# Refining a helical minibinder against ribonuclease VapC

The target is ribonuclease VapC from Thiotrichales, or possibly one domain of it. Its binding site is a mostly helical surface, with aromatic and leucine side chains bordered by polar and charged groups.

Target sequence: MNVNKLLDTCILIDFSHGKPAAQAFIDSLELAPCISVLTVTEILAGIRNQREQVLFENLFSLWEVLPVTQTIATQGGKWLNQYLRSHGTDFVDAILAASAKVHHLELVTCNIKHFPMFPQLAAPYSTSL

Starting minibinder, 63 residues: DIAEIAILLLLFRIIKQAIRILKKQIKRSKDKKEKKRLKKLIKKLKAKAAKVEKEIKKAAKKN

The two are predicted to dock like this:
Amino acid sequence: MNVNKLLDTCILIDFSHGKPAAQAFIDSLELAPCISVLTVTEILAGIRNQREQVLFENLFSLWEVLPVTQTIATQGGKWLNQYLRSHGTDFVDAILAASAKVHHLELVTCNIKHFPMFPQLAAPYSTSL
Amino acid sequence: DIAEIAILLLLFRIIKQAIRILKKQIKRSKDKKEKKRLKKLIKKLKAKAAKVEKEIKKAAKKN
Repeated sequence: MNVNKLLDTCILIDFSHGKPAAQAFIDSLELAPCISVLTVTEILAGIRNQREQVLFENLFSLWEVLPVTQTIATQGGKWLNQYLRSHGTDFVDAILAASAKVHHLELVTCNIKHFPMFPQLAAPYSTSL
Repeated sequence: DIAEIAILLLLFRIIKQAIRILKKQIKRSKDKKEKKRLKKLIKKLKAKAAKVEKEIKKAAKKN
């Protein structure tokens, strides 16, 4: 039985920009994946046009959007304190990592260096074009 | 234009993916009420996919 996935914002951006590797990855999913509510904020802040807004609003309705609970915030704060200076882990990265831990999800991201708490993390596809 | 068609194609893909996932859920489910609910949702998504497909064809004719 496969663990479900929590997708980082970069995967959704690559998808919306038409990157074939991101499209193939999304097509391969056997369960509706999860995203953080922070990812919703990041995406909507960067919307370029109405068609992109419709795309993402449908995506958000079809996938599972996870809230940031106090349990998630607590774990995220601890990891942010531990890794901010050494690995460039920012606020959003820490919350995303904590969400994956608390919900027992596989984090999917292209920014693996920001997640030292997951030492075996591998990107789902190459970030080179 | 071409950028609009590309976005519409992405929307079509996620709707079709959702349908595919729900069909798998139906095969695994033993709850008749859950199956009926999922079939109704699939019908709604198929209608939405058809509308998106019409928009794609309309946009392609204008280019």

All structures and effects here come from computational prediction, and none is confirmed by experiment.

The binder's first helix supplies most of the starting interface. Its I7, L10 and I14 lie against a patch that includes target F15, L55 and L59, while its E4 and R13 form salt bridges with target R51 and D27. Each step makes replacements in the current lead, the best design so far.

## The first helix and its neighbor

Step 1 tries R13Y+Q17H+E55Q, and this binder is predicted to stick far worse than the starting design. Originally, binder R13 pairs with target D27, binder Q17 hydrogen-bonds to the backbone of target I26, and binder E55, on the second helix, has no stable partner. The variant cannot be placed reliably, so blaming the loss of those polar contacts is only an inference.

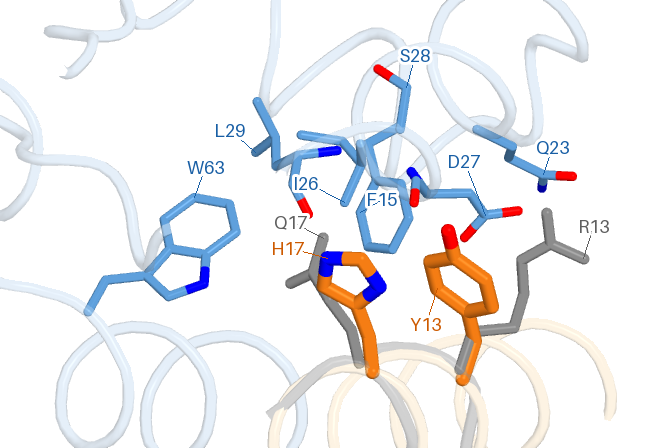
R13Y and Q17H overlaid on the earlier pose, with old side chains gray, new ones orange, and target residues including Q23, I26 and D27 blue. Here and below, any dashes link polar atoms that lie close in one sampled model; the text goes by what most predictions agree on, which may be fewer bonds.

Step 2 makes L10A, and the modelled complex seems more tightly bound. Leucine touches target F15, S16, Q23 and L55, whereas alanine reaches only F15. The smaller side chain may let the helix settle differently: binder D1, A6 and I7 gain contacts with target R48, H17 and E52, respectively, although packing on target R51 and a salt bridge to target E30 are lost. L10A is carried forward.

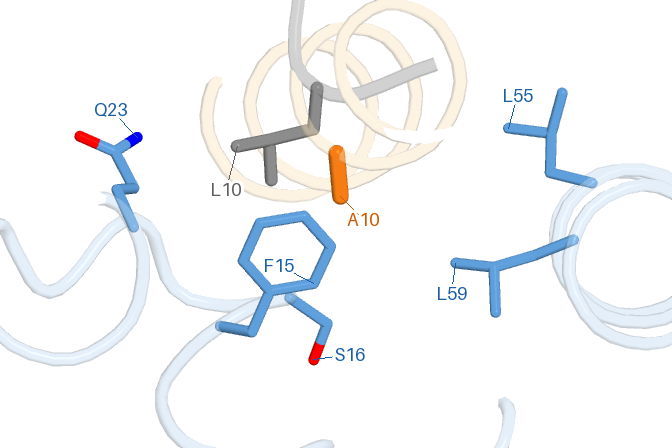
L10A beside target F15, S16, Q23 and L55.

Step 3 tests L8V, and predicted binding is essentially unchanged. Both side chains rest against target L55, suggesting that a shorter hydrophobic group suffices. The current lead keeps leucine.

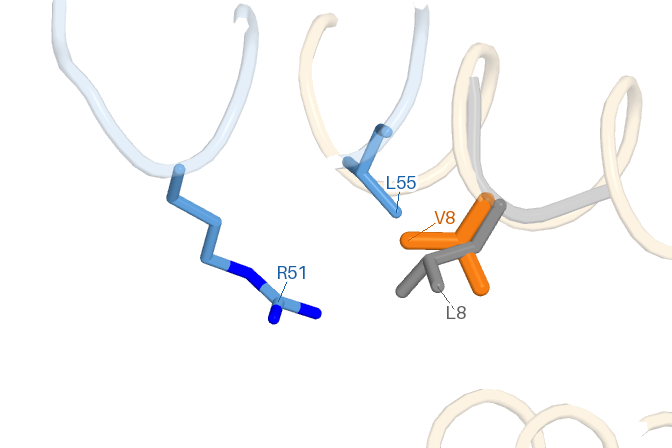
L8V beside target R51 and L55.

## Across from target R51

Step 4 sets E4W against the current lead, and computed binding is far weaker. Tryptophan lies against target R51 but cannot reproduce glutamate's salt bridge, and binder A6, I7 and L8 each lose a packing contact. The missing charge, the added bulk or both could be responsible.

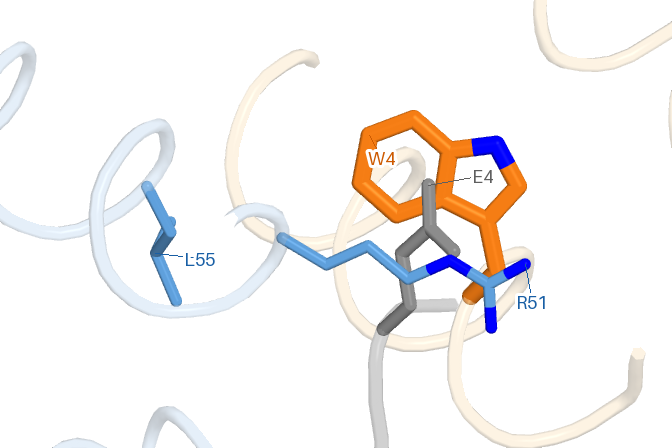
E4W with target R51 and L55.

In step 5, predicted binding by the E55Y variant resembles that of the current lead. Binder E55 by now also forms a salt bridge with target R51, while tyrosine finds no lasting contact. This bridge from the second helix appears dispensable, but the replacement offers no gain and is dropped.

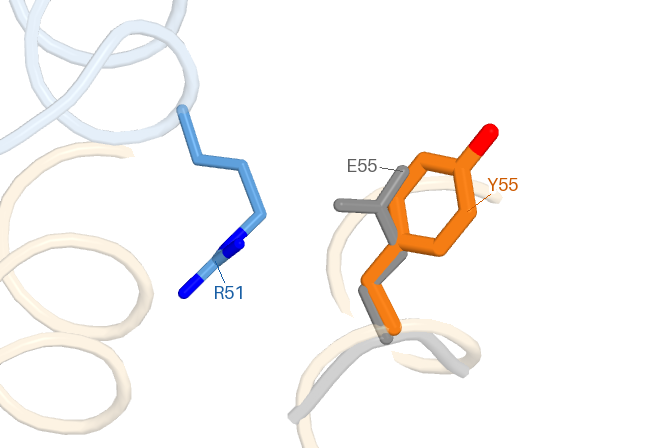
E55Y near target R51.

## The center and edges of the interface

Step 6 introduces A10Q+R13L, which is expected to bind more loosely. Glutamine adds hydrogen bonds to the backbone of target F15 and S16, while leucine touches target D27 without arginine's salt bridge. Lost charge pairing or renewed crowding at binder position 10 may outweigh the new bonds.

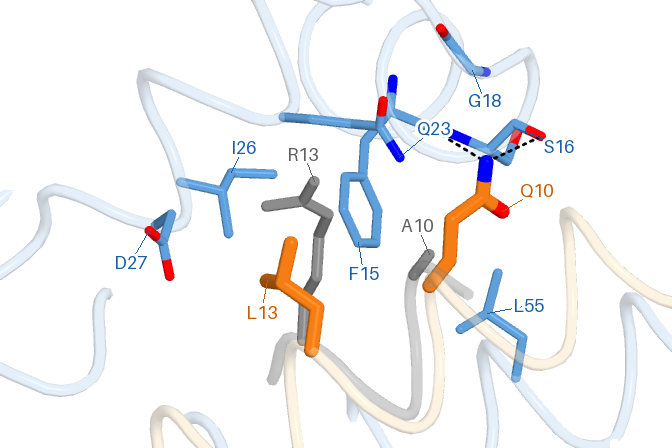
A10Q+R13L with target F15, S16, Q23 and D27.

In step 7, the binder bearing K24R+K48R is predicted to stick about as well as the current lead. At binder position 24, arginine turns a glancing contact with target E30 into a hydrogen bond to its backbone. At binder position 48, on the second helix, arginine keeps lysine's hydrogen bond to target N58 and also reaches target S61 and L62. Exposed hydrogen bonds compete with water, which may explain the lack of benefit. Neither replacement is kept.

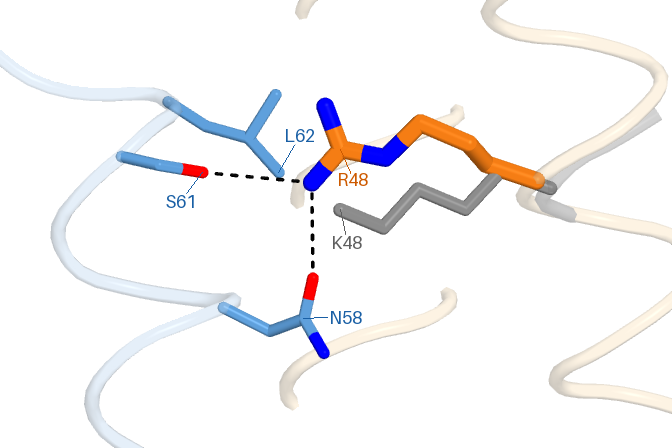
K48R beside target N58, S61 and L62.

With A6K+A10G in step 8, the modelled complex seems just as tightly bound. The alanines pack against target H17 and F15, respectively, and their replacements only graze these residues. The contacts do not explain why this costs nothing, though the result fits a preference for little bulk at binder position 10. Both alanines stay.

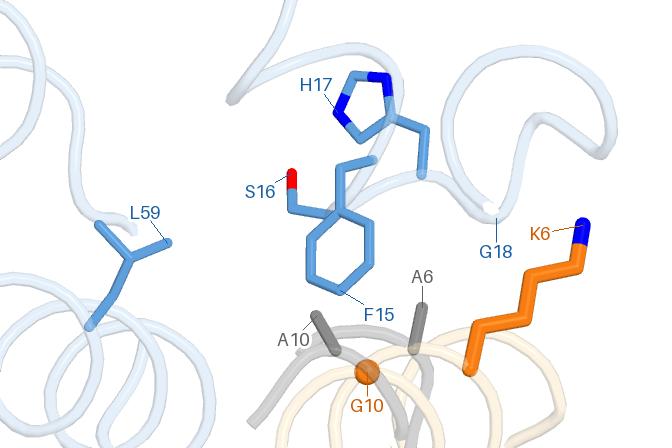
A6K+A10G near target F15, H17 and G18.

Step 9 makes A6N+K24N, and predicted binding improves. Binder N6 preserves alanine's packing on target H17 and adds a hydrogen bond to its backbone, a role that suits a short amide. Binder N24 gives up lysine's faint contact with target E30. N6 is the likelier contributor, but neither replacement is tested alone, and both enter the current lead.

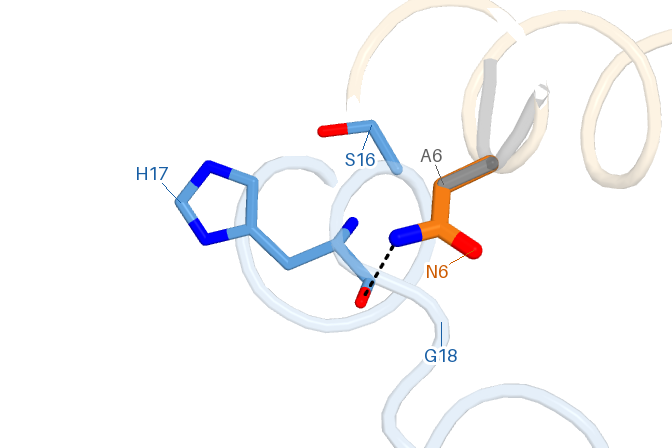
A6N beside target S16, H17 and G18.

## The binder's N-terminus and the contact with target D27

Step 10 compares D1Y+R13H with the current lead, and computed binding is weaker. Tyrosine trades a salt bridge with target R48 for a hydrogen bond and packing, and histidine makes a similar trade at target D27. Binder N6 also loses its hold on target H17. These largely neutral rings may be poor substitutes for charged partners.

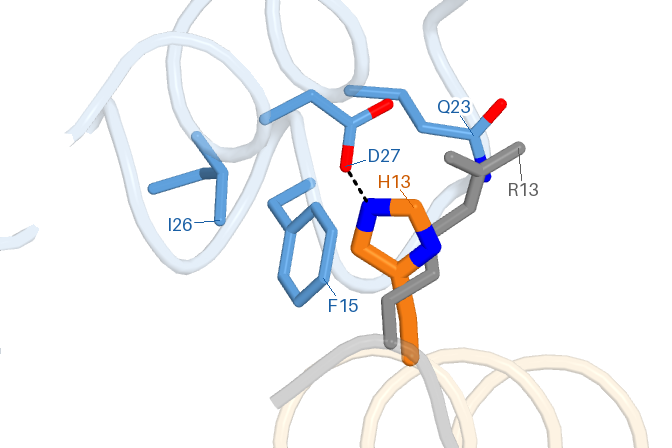
R13H with target F15, Q23 and D27.

In step 11, predicted binding by A3M+R13K+E55K trails far behind the current lead. At binder position 3, alanine brushes the target and methionine finds no stable partner. Binder K13 still lies against target F15 and Q23, but loses the hydrogen bond to Q23 and the salt bridge to target D27. Binder K55 puts a positive charge near target R51 in place of a salt bridge. The effects cannot be separated, but lysine's charge alone does not reproduce arginine's contacts here.

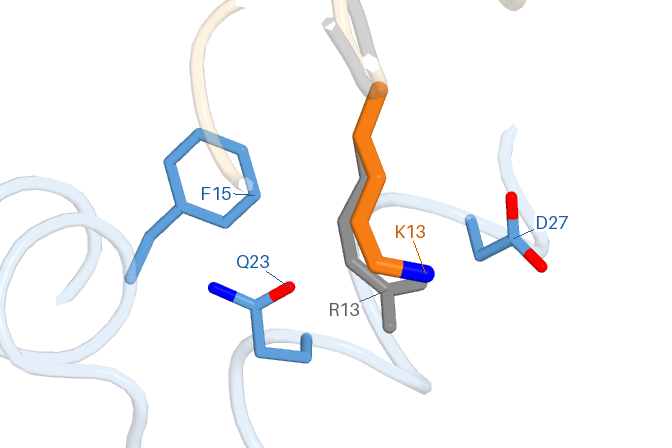
R13K with target F15, Q23 and D27.

## The hydrophobic patch and the adjoining loop

Step 12 introduces L11S+I14Y, which is expected to bind far more loosely. Serine gives up leucine's packing on target N58 and L59. Tyrosine keeps much of isoleucine's packing and bonds to the backbone of target N58, but loses target W63. Less hydrophobic cover at one position and excess bulk at the other are both plausible causes.

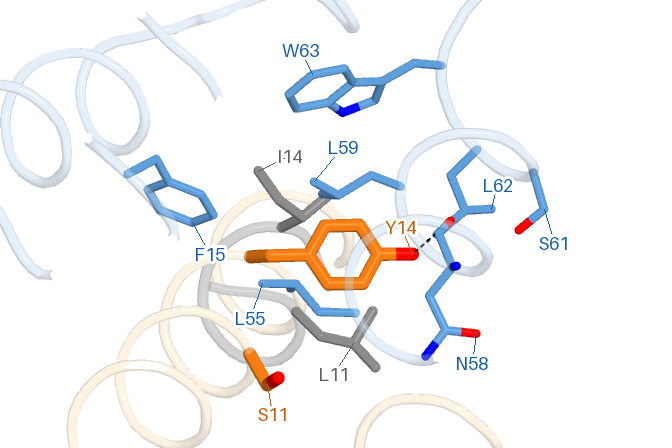
L11S+I14Y among target F15, N58, L59, L62 and W63.

In step 13, the binder bearing N6H+A10L+L11V is predicted to stick far worse. Histidine loses the backbone bond to target H17, and valine touches target L55 instead of N58 and L59. Leucine at binder position 10 again reaches target S16 and L55. That reverses the favorable replacement of step 2, so it probably accounts for part of the decline.

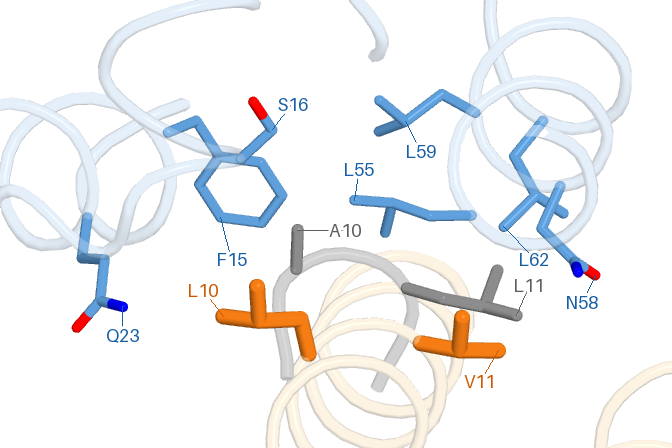
A10L and L11V with target F15, S16, L55, N58 and L59.

With I14A+Q17N+A18L in step 14, the modelled complex seems more tightly bound. Binder A14 keeps target F15 but releases L59, L62 and W63. One helical turn along, binder L18 picks up target L62, which alanine was not steadily touching. Binder N17 retains the backbone bond to target I26, loses a bond to target W63 and rests against target D27. Moving bulk along the helix may improve the fit, though no single replacement can be credited. All three are carried forward.

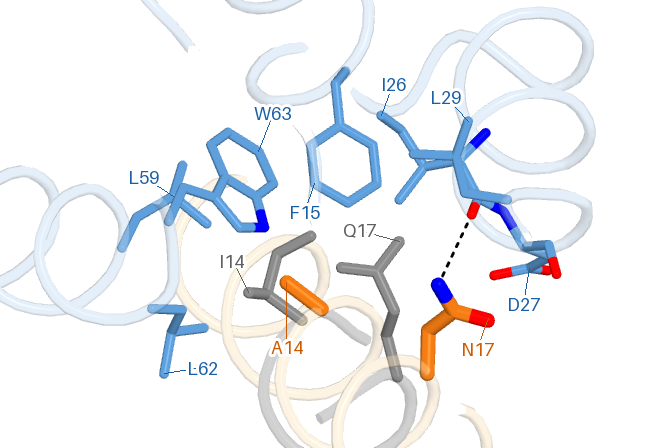
I14A and Q17N near target F15, I26, D27, L62 and W63.

Step 15 tests N6R+A14L, and predicted binding weakens sharply. Arginine loses asparagine's bond and packing at target H17. Leucine regains target L59, L62 and W63, while the hydrogen bond from binder N17 shifts from target I26 to D27. Either the lost bond at binder position 6 or crowding at 14 could outweigh the extra packing.

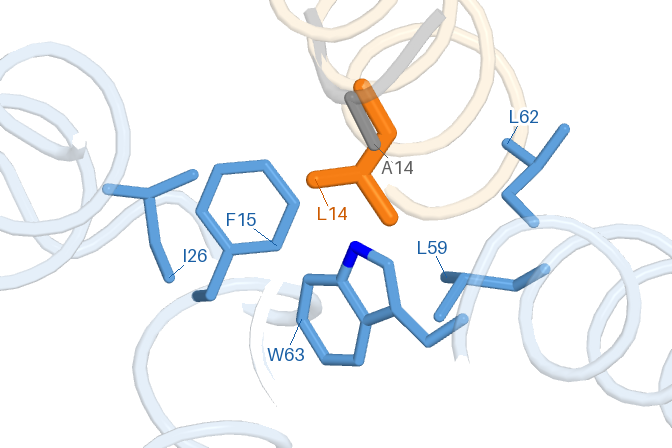
A14L among target F15, L59, L62 and W63.

Step 16 sets I21V against the current lead, and computed binding is about equivalent. Both branched side chains lie against target loop residues E30 and L31, so isoleucine's extra carbon seems to matter little. Isoleucine stays.

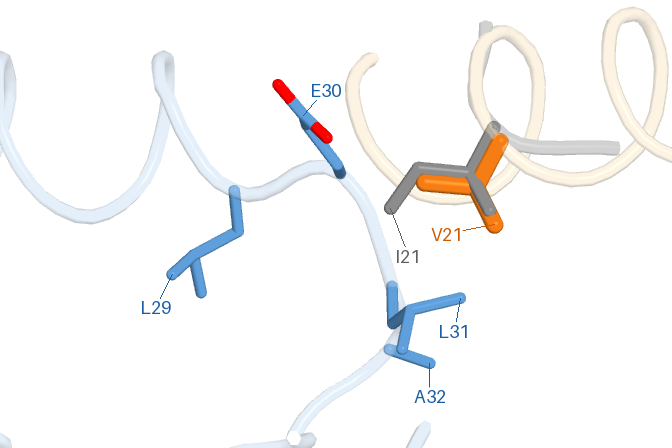
I21V beside target L29, E30, L31 and A32.

## The whole interface

The best design is the lead from step 14, which carries A6N+L10A+I14A+Q17N+A18L+K24N and is predicted to bind far better than the start.

Final sequence: DIAEINILLALFRAIKNLIRILKNQIKRSKDKKEKKRLKKLIKKLKAKAAKVEKEIKKAAKKN

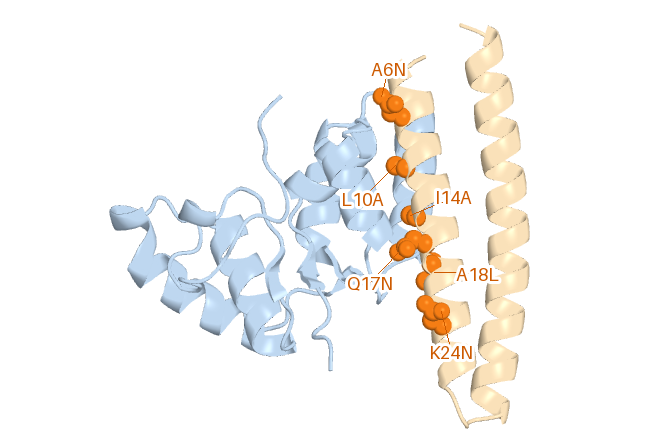
The final complex, with the target pale blue, the binder pale orange and side chains that differ from the start as orange spheres.

The predictions favor a helix with small side chains facing target F15: alanine at binder position 10, tested alone, and probably at 14, tested only in combination. Larger hydrophobic residues flank them, with binder I7 and L8 on target L55, binder L11 on target L59, and binder L18 on target L62.

Around this core, the favored polar contacts are salt bridges from binder E4 to target R51 and from binder R13 to target D27, plus bonds from short amides at binder positions 6 and 17 to the backbone of target H17 and I26. Binder positions 8, 21, 24, 48 and 55 tolerate some variation.

The predictions argue against tryptophan at binder position 4 and leucine at 10. Less directly, since the evidence comes from combined replacements, they favor keeping binder N6, L11 and R13 and avoiding bulk at position 14.